The binder covers a surface where a few strands, a loop and neighbouring helices meet, mixing aromatic and aliphatic side chains with scattered charges. This surface belongs to the HicB-like antitoxin of a toxin-antitoxin system from Enterobacterales, possibly just one domain of the protein.

Target sequence: MRYPVFVFMTKSGTYDGYFVDAIGCFFAGDTFDEALRDAELSFKQYMEVLAEDGGHTPAPSDEAACIDDPRLAQDNGVLAFVEIVHQA

The binder is a 117-residue nanobody, numbered sequentially rather than by an antibody scheme.

Starting sequence: QVQLVESGGGLVQAGDSLRLSCAASGRRFVFYSLGWFRQAPGKERERVASIRGLRNRTDYADSVKGRFTISRDNAKRTLYLQMNTLKPEDTAVYYCAAAEYTTYDYWGQGTQVTVSS

Modelled complex:
């Protein structure tokens, strides 16, 4: 499944981001590509914690829903997508 | 909804160490972005340190780098600020705060830290 993320550059020139559909699922990296790799790892950990709490993996929003999300403009971010493989 | 309660403030001398604690209620502690902020008399509130994501990414204000350490204990639902080598300019009310995204919407009552020379 392909999950939308918002990614933005920090003042120090590193990258921070979060999943549109997963509250508290933050990630970071020294480069844009490293941030996206960290996003996959962070989402896997998020799913583990959510499952322990009895929750369900959220469905991904599509690109059209994300373009209109006010958080994208507020954070001066870019929209990207992370491929998440649900192998369990 | 999360409730935050700070403790550990007090009067100390320059060069001393102090550890602040923030007890949190609610089931979402592990998911929040958490931070310590401070406000000195006549100044605006400023971010001191933050810890976010399940991987505990930290960030610090330049004025405290190398002296302060933010951490959290998810089992105890507690956020900490270890403050070393305290200076009189660190005197302020310190607040614990939580955010679901980028805006800190949940705040504690504050705890006073006073550093005398």
């Amino acid at each position: 499944m392909r999950y939308p993320v918002f990614v933005f550059m920090t003042k120090s020139g590193t990258y921070d981001g979060y999943f549109v559909d997963a509250i508290g699922c933050f990630f970071a990296g020294d480069t844009f590509d490293e941030a996206l790799r960290d996003a996959e790892l962070s989402f896997k950990q998020y799913m583990e914690v959510l499952a322990e709490d009895g929750g369900h993996t959220p469905a991904p929003s599509d690109e059209a829903a994300c373009i209109d999300d006010p958080r994208l403009a507020q954070d001066n971010g870019v929209l990207a997508f992370v491929e998440i493989v649900h192998q369990a | 909804q999360v409730q935050l309660v700070e403790s550990g403030g007090g009067l100390v001398q320059a060069g001393d160490s102090l550890r602040l604690s923030c007890a949190a209620s609610g089931r979402r502690f592990v998911f929040y972005s958490l931070g310590w902020f401070r406000q000195a008399p006549g100044k605006e509130r400023e971010r001191v340190a933050s810890i976010r994501g399940l991987r505990n990414r930290t960030d610090y204000a330049d004025s405290v780098k190398g002296r302060f350490t933010i951490s959290r204990d998810n089992a105890k639902r507690t956020l900490y600020l270890q403050m070393n080598t305290l200076k009189p300019e660190d005197t302020a009310v310190y607040y614990c705060a939580a955010a679901e995204y980028t805006t800190y919407d949940y705040w504690g009552q504050g705890t006073q830290v006073t550093v005398s020379s």

All structures and binding effects here are computed, not measured, and may be mistaken. Each step mutates the baseline, the best design so far, and is compared with it. Mutations are always in the binder.

Q: What happens on mutating arginine 55 to lysine, arginine 57 to lysine and tyrosine 101 to aspartate?

A: The set is predicted to weaken binding. In the baseline's CDR2, Arg55 forms a salt bridge with target Asp38, and Arg57 rests on target Ala28. In CDR3, Tyr101 lies against the target's Tyr18, Ile23 and Arg71. The lysines keep their charge, whereas aspartate replaces a ring with an acid. The variant cannot be placed reliably, and no single mutation can be blamed.

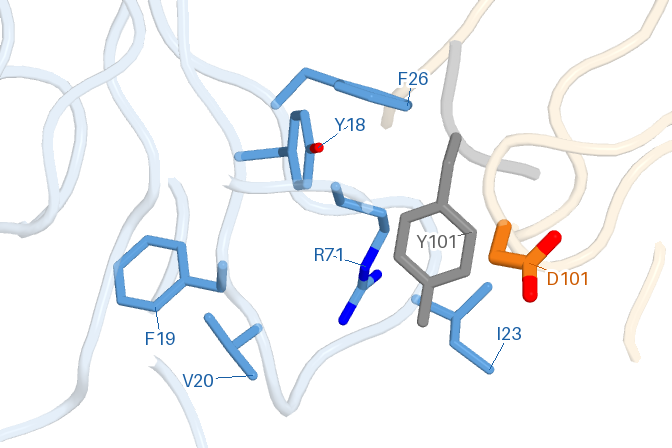
Tyrosine 101 to aspartate near target Tyr18, Ile23 and Arg71, with the old side chain gray, the new one orange and target residues blue. The close-ups each come from a single predicted structure, whose polar contacts are dashed; the text goes by what most predictions agree on, which may be fewer bonds.

Q: What about arginine 57 to asparagine, tyrosine 101 to asparagine and threonine 102 to serine?

A: A weaker binder is expected, with an uncertain position on the target. Thr102 in CDR3 normally touches target Tyr18 and hydrogen-bonds to target Asp75. Serine keeps the hydroxyl, but all three replacements are smaller, so lost packing may contribute.

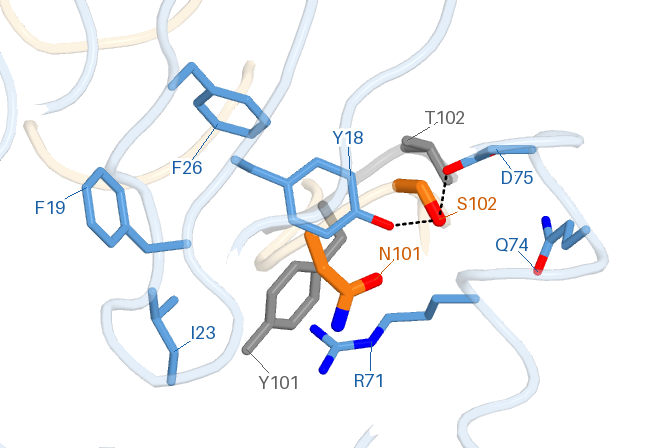
Tyrosine 101 to asparagine and threonine 102 to serine near target Tyr18, Ile23, Arg71 and Asp75.

Q: How does leucine 54 to glutamate fare?

A: It is predicted to be deleterious. Leu54 in CDR2 leans on Gln45 in a target helix, and glutamate yields no dependable binding arrangement. A charge may be unwelcome so near the target's hydrophobic Tyr46 and Val49.

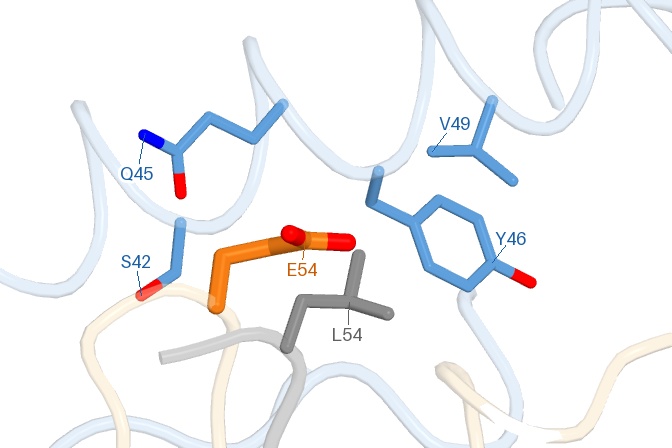
Leucine 54 to glutamate near target Gln45, Tyr46 and Val49.

Q: What follows from serine 33 to aspartate, arginine 55 to histidine and tyrosine 101 to serine?

A: Together they are predicted to be damaging. Ser33 in CDR1 sits against target Phe26, an awkward neighbour for an acid. Histidine lacks arginine's reach and steady charge for pairing with target Asp38, and serine removes the ring at 101. Any of these could matter, as the modelled complex is too uncertain to read.

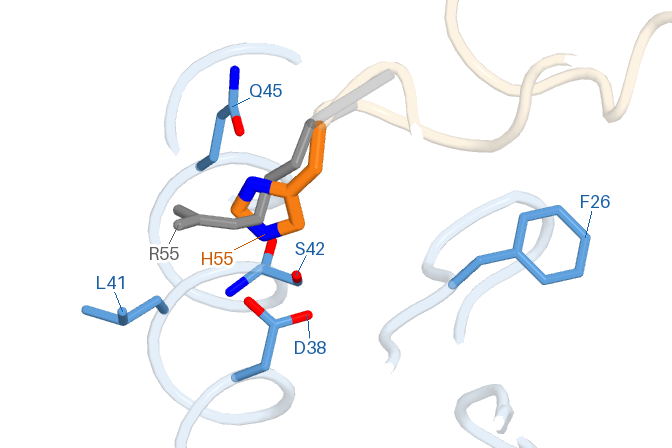
Arginine 55 to histidine, overlaid on the baseline pose, near target Asp38, Ser42 and Gln45.

Q: What is the effect of valine 30 to leucine, serine 33 to arginine and leucine 54 to lysine?

A: Binding is predicted to weaken. Val30 in CDR1 has no lasting contact in this baseline, while the other mutations put long, charged side chains where the binder meets target Phe26 and Gln45. That may be a poor match, though no clear pose emerges to confirm it.

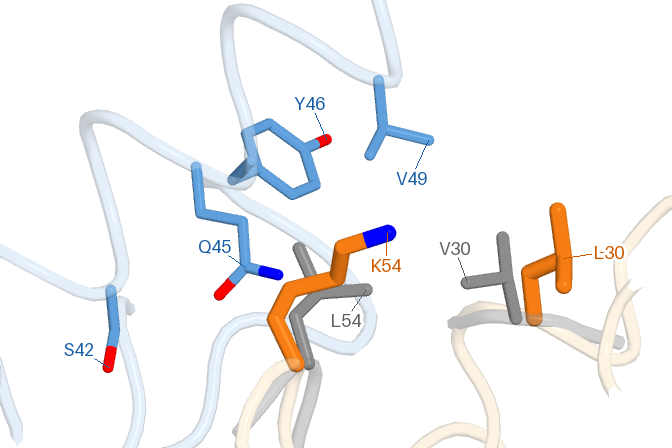
Leucine 54 to lysine and valine 30 to leucine, overlaid on the baseline pose, near target Gln45, Tyr46 and Val49.

Q: How does leucine 54 to valine fare?

A: It is predicted to be highly advantageous, and it enters the baseline. Where leucine touched Gln45, valine nestles against the target's Gly24, Tyr46 and Val49 and makes a backbone-to-backbone hydrogen bond with Gly24. In CDR1, Val30 gains target Val49, and Phe31 gains target Ile23 and Leu50. Binder residues 33, 52 and 57 lose packing on target Phe26, Asp16 and Ala28, respectively. A side chain branched close to the backbone apparently lets the binder settle better into this hydrophobic patch.

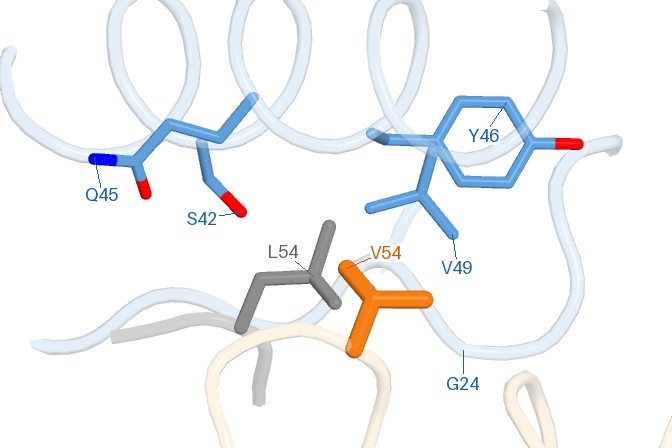
Leucine 54 to valine near target Gly24, Gln45, Tyr46 and Val49.

Q: What about phenylalanine 31 to isoleucine, glycine 53 to lysine and tyrosine 101 to asparagine?

A: A much weaker binder is expected, and its placement is unclear. Phe31 spans the target's Ile23, Tyr46, Val49, Leu50 and Asp53, while Gly53 in CDR2 just grazes target Gly24 and Phe26. Removing two rings and adding bulk at the glycine could each disturb the fit.

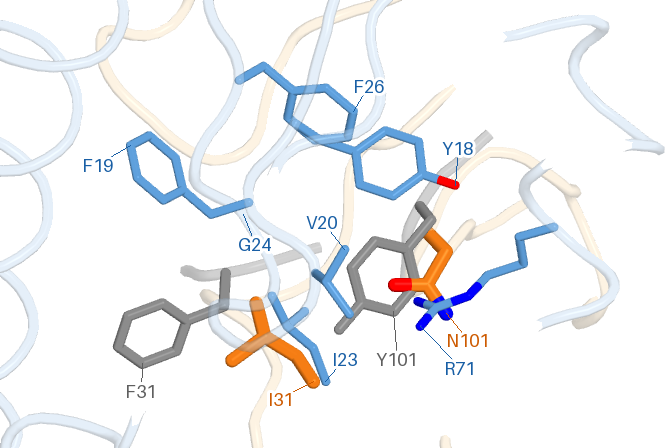
Phenylalanine 31 to isoleucine and tyrosine 101 to asparagine, overlaid on the baseline pose, near target Tyr18, Ile23 and Arg71.

Q: What does tyrosine 101 to phenylalanine do?

A: This mutation is predicted to strengthen binding and is carried forward. Dropping the hydroxyl ends hydrogen bonds to target Arg71 and the backbone of target Val20. The ring still meets Tyr18, Ile23 and Arg71, and now presses on Val20 too, suggesting that this site values nonpolar contact over those bonds.

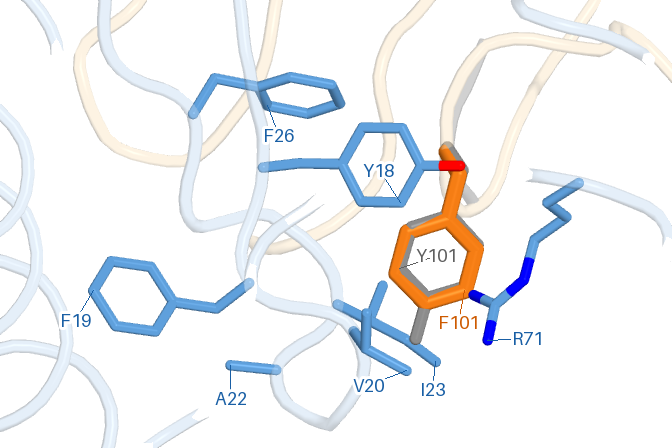
Tyrosine 101 to phenylalanine near target Tyr18, Val20, Ile23 and Arg71.

Q: And threonine 102 to tyrosine?

A: It is predicted to be severely damaging. Both residues touch target Phe8 and Tyr18, but tyrosine loses the contact and hydrogen bond with target Asp75. Elsewhere, Phe31 leaves target Asp53, and Arg55 loses hydrogen bonds to target Ser42 and the Phe26 backbone. The large ring probably nudges the whole binder out of position.

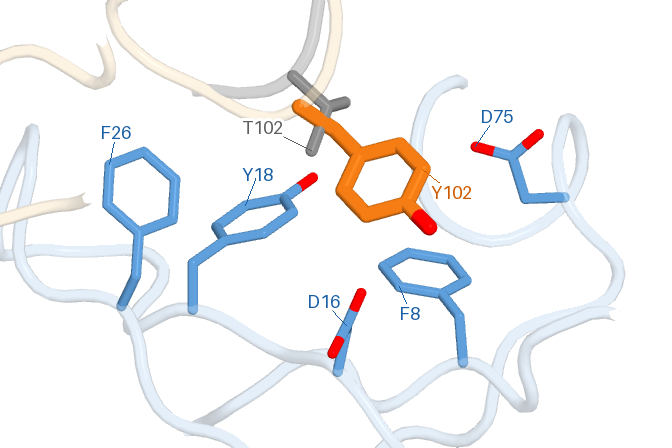
Threonine 102 to tyrosine near target Phe8, Tyr18 and Asp75.

Q: What comes of glutamate 100 to proline?

A: The change is predicted to be neutral, and the baseline keeps glutamate. Either residue at this CDR3 position rests on target Ile23, so the contact seems to need no charge.

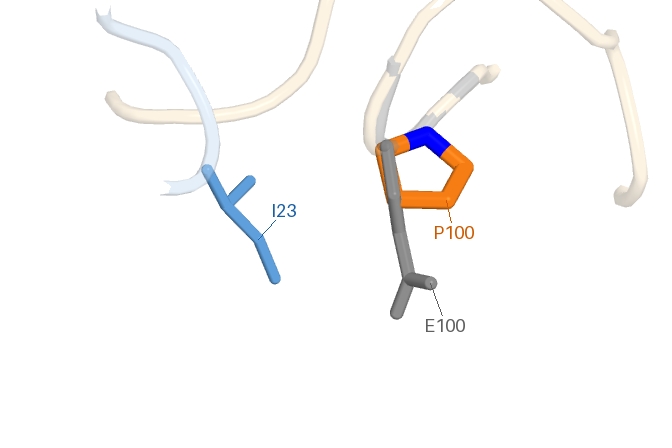
Glutamate 100 to proline beside target Ile23.

Q: What about phenylalanine 31 to valine, serine 33 to histidine and arginine 52 to leucine?

A: The combination is predicted to weaken binding sharply, leaving no credible pose. Valine covers less surface than Phe31, histidine adds bulk where Ser33 brushes target Phe26, and leucine cannot replace the salt bridge from Arg52 in CDR2 to target Asp16. Their separate effects are unknown.

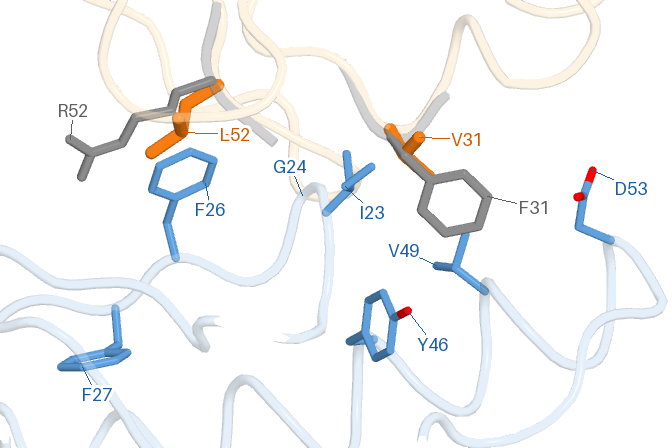
Phenylalanine 31 to valine and arginine 52 to leucine, overlaid on the baseline pose, near target Ile23, Phe26, Tyr46 and Val49.

Q: How does arginine 55 to asparagine fare?

A: It is predicted to be strongly deleterious. Arginine pairs with target Asp38 and hydrogen-bonds to the target's Ser42, Gln45 and Phe26 backbone. Asparagine only skims Phe26, presumably lacking the length and charge to sustain that network.

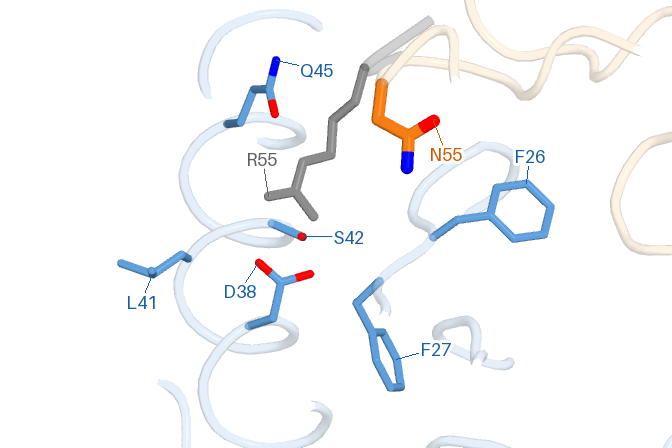
Arginine 55 to asparagine near target Phe26, Asp38, Ser42 and Gln45.

Q: What does threonine 102 to aspartate do?

A: The variant is expected to be a far weaker binder, with no well-defined complex. Threonine offers a hydroxyl to target Asp75 and nonpolar surface to target Phe8 and Tyr18. Aspartate is similar in size but would probably repel Asp75.

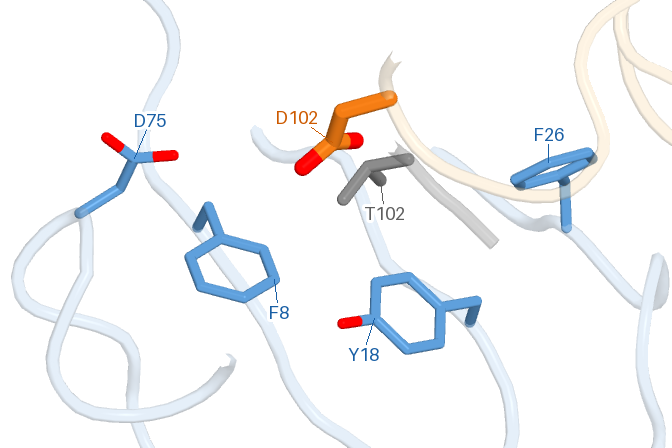
Threonine 102 to aspartate near target Phe8, Tyr18 and Asp75.

Q: And glutamate 100 to aspartate?

A: This is predicted to weaken binding. The shorter acid still touches target Ile23, so the contacts do not explain the decline.

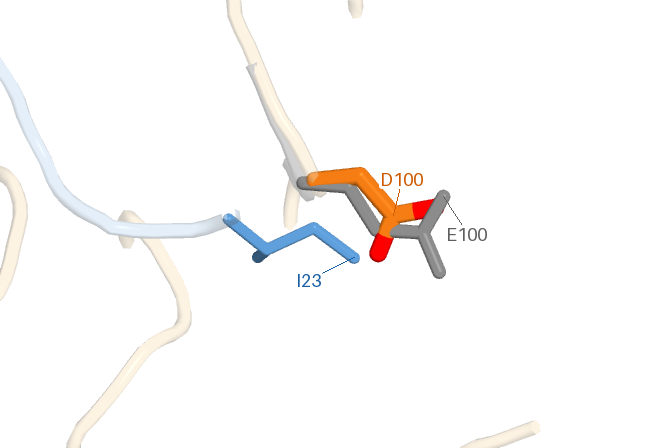
Glutamate 100 to aspartate beside target Ile23.

Q: What follows from arginine 52 to phenylalanine?

A: The prediction is that it is highly damaging. Arg52 both lies against target Phe26 and forms a salt bridge with target Asp16. A ring could in principle supply packing, yet the variant finds no convincing position, which suggests that the charge pair matters.

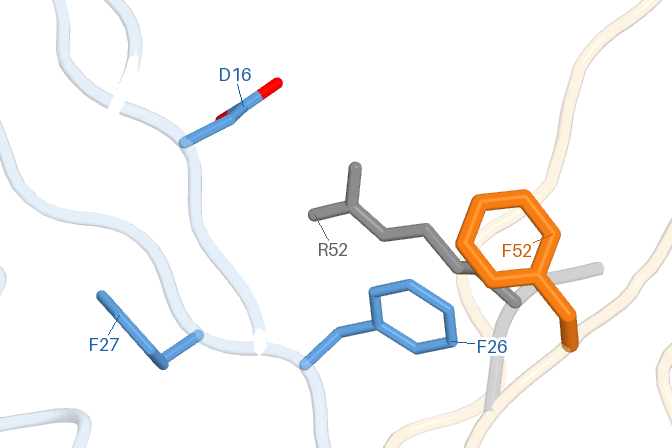
Arginine 52 to phenylalanine near target Asp16 and Phe26.

Q: What is the effect of arginine 27 to lysine, valine 54 to isoleucine and glutamate 100 to proline?

A: The set is predicted to be beneficial, and all three mutations are kept. Ile54 retains valine's contacts and backbone hydrogen bond and also reaches target Gln45, although Arg55 loses its hydrogen bond to target Ser42. Pro100 stays on target Ile23, and neither residue at CDR1 position 27 steadily touches the target. Isoleucine is a plausible contributor, but it is not tested alone.

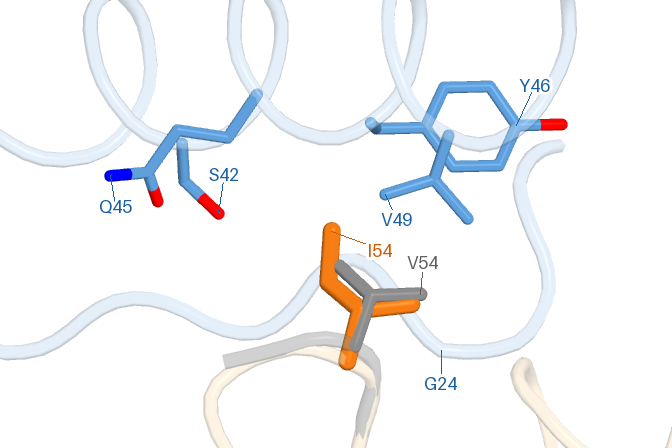
Valine 54 to isoleucine near target Gly24, Gln45, Tyr46 and Val49.

This design, carrying Lys27, Ile54, Pro100 and Phe101, is the best overall. Its modelled interface is confident, and it is expected to be a much stronger binder than the start.

Final sequence: QVQLVESGGGLVQAGDSLRLSCAASGKRFVFYSLGWFRQAPGKERERVASIRGIRNRTDYADSVKGRFTISRDNAKRTLYLQMNTLKPEDTAVYYCAAAPFTTYDYWGQGTQVTVSS

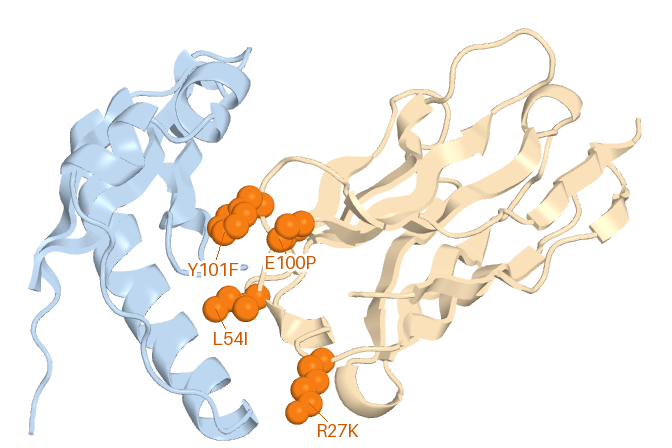
The final complex, with the target pale blue, the binder pale orange and side chains that differ from the start as orange spheres.

For this target, the predictions favor hydrophobic packing flanked by specific polar contacts. Binder position 54 suits valine or isoleucine, lying against target Gly24, Tyr46 and Val49 with a backbone hydrogen bond to Gly24. Phe31 covers the adjoining patch, though it is only ever mutated alongside other residues. Position 101 prefers phenylalanine to tyrosine among the target's Tyr18, Val20, Ala22, Ile23 and Arg71.

The target's acids call for matching partners: Arg52 for Asp16, which Arg57 also pairs with in the final model, Arg55 for Asp38, and a small hydroxyl-bearing Thr102 for Asp75. Position 100 accepts glutamate or proline. The predictions argue against charge at 54, uncharged replacements for Arg52 or Arg55, a bulky ring or an acid at 102, and aspartate at 100.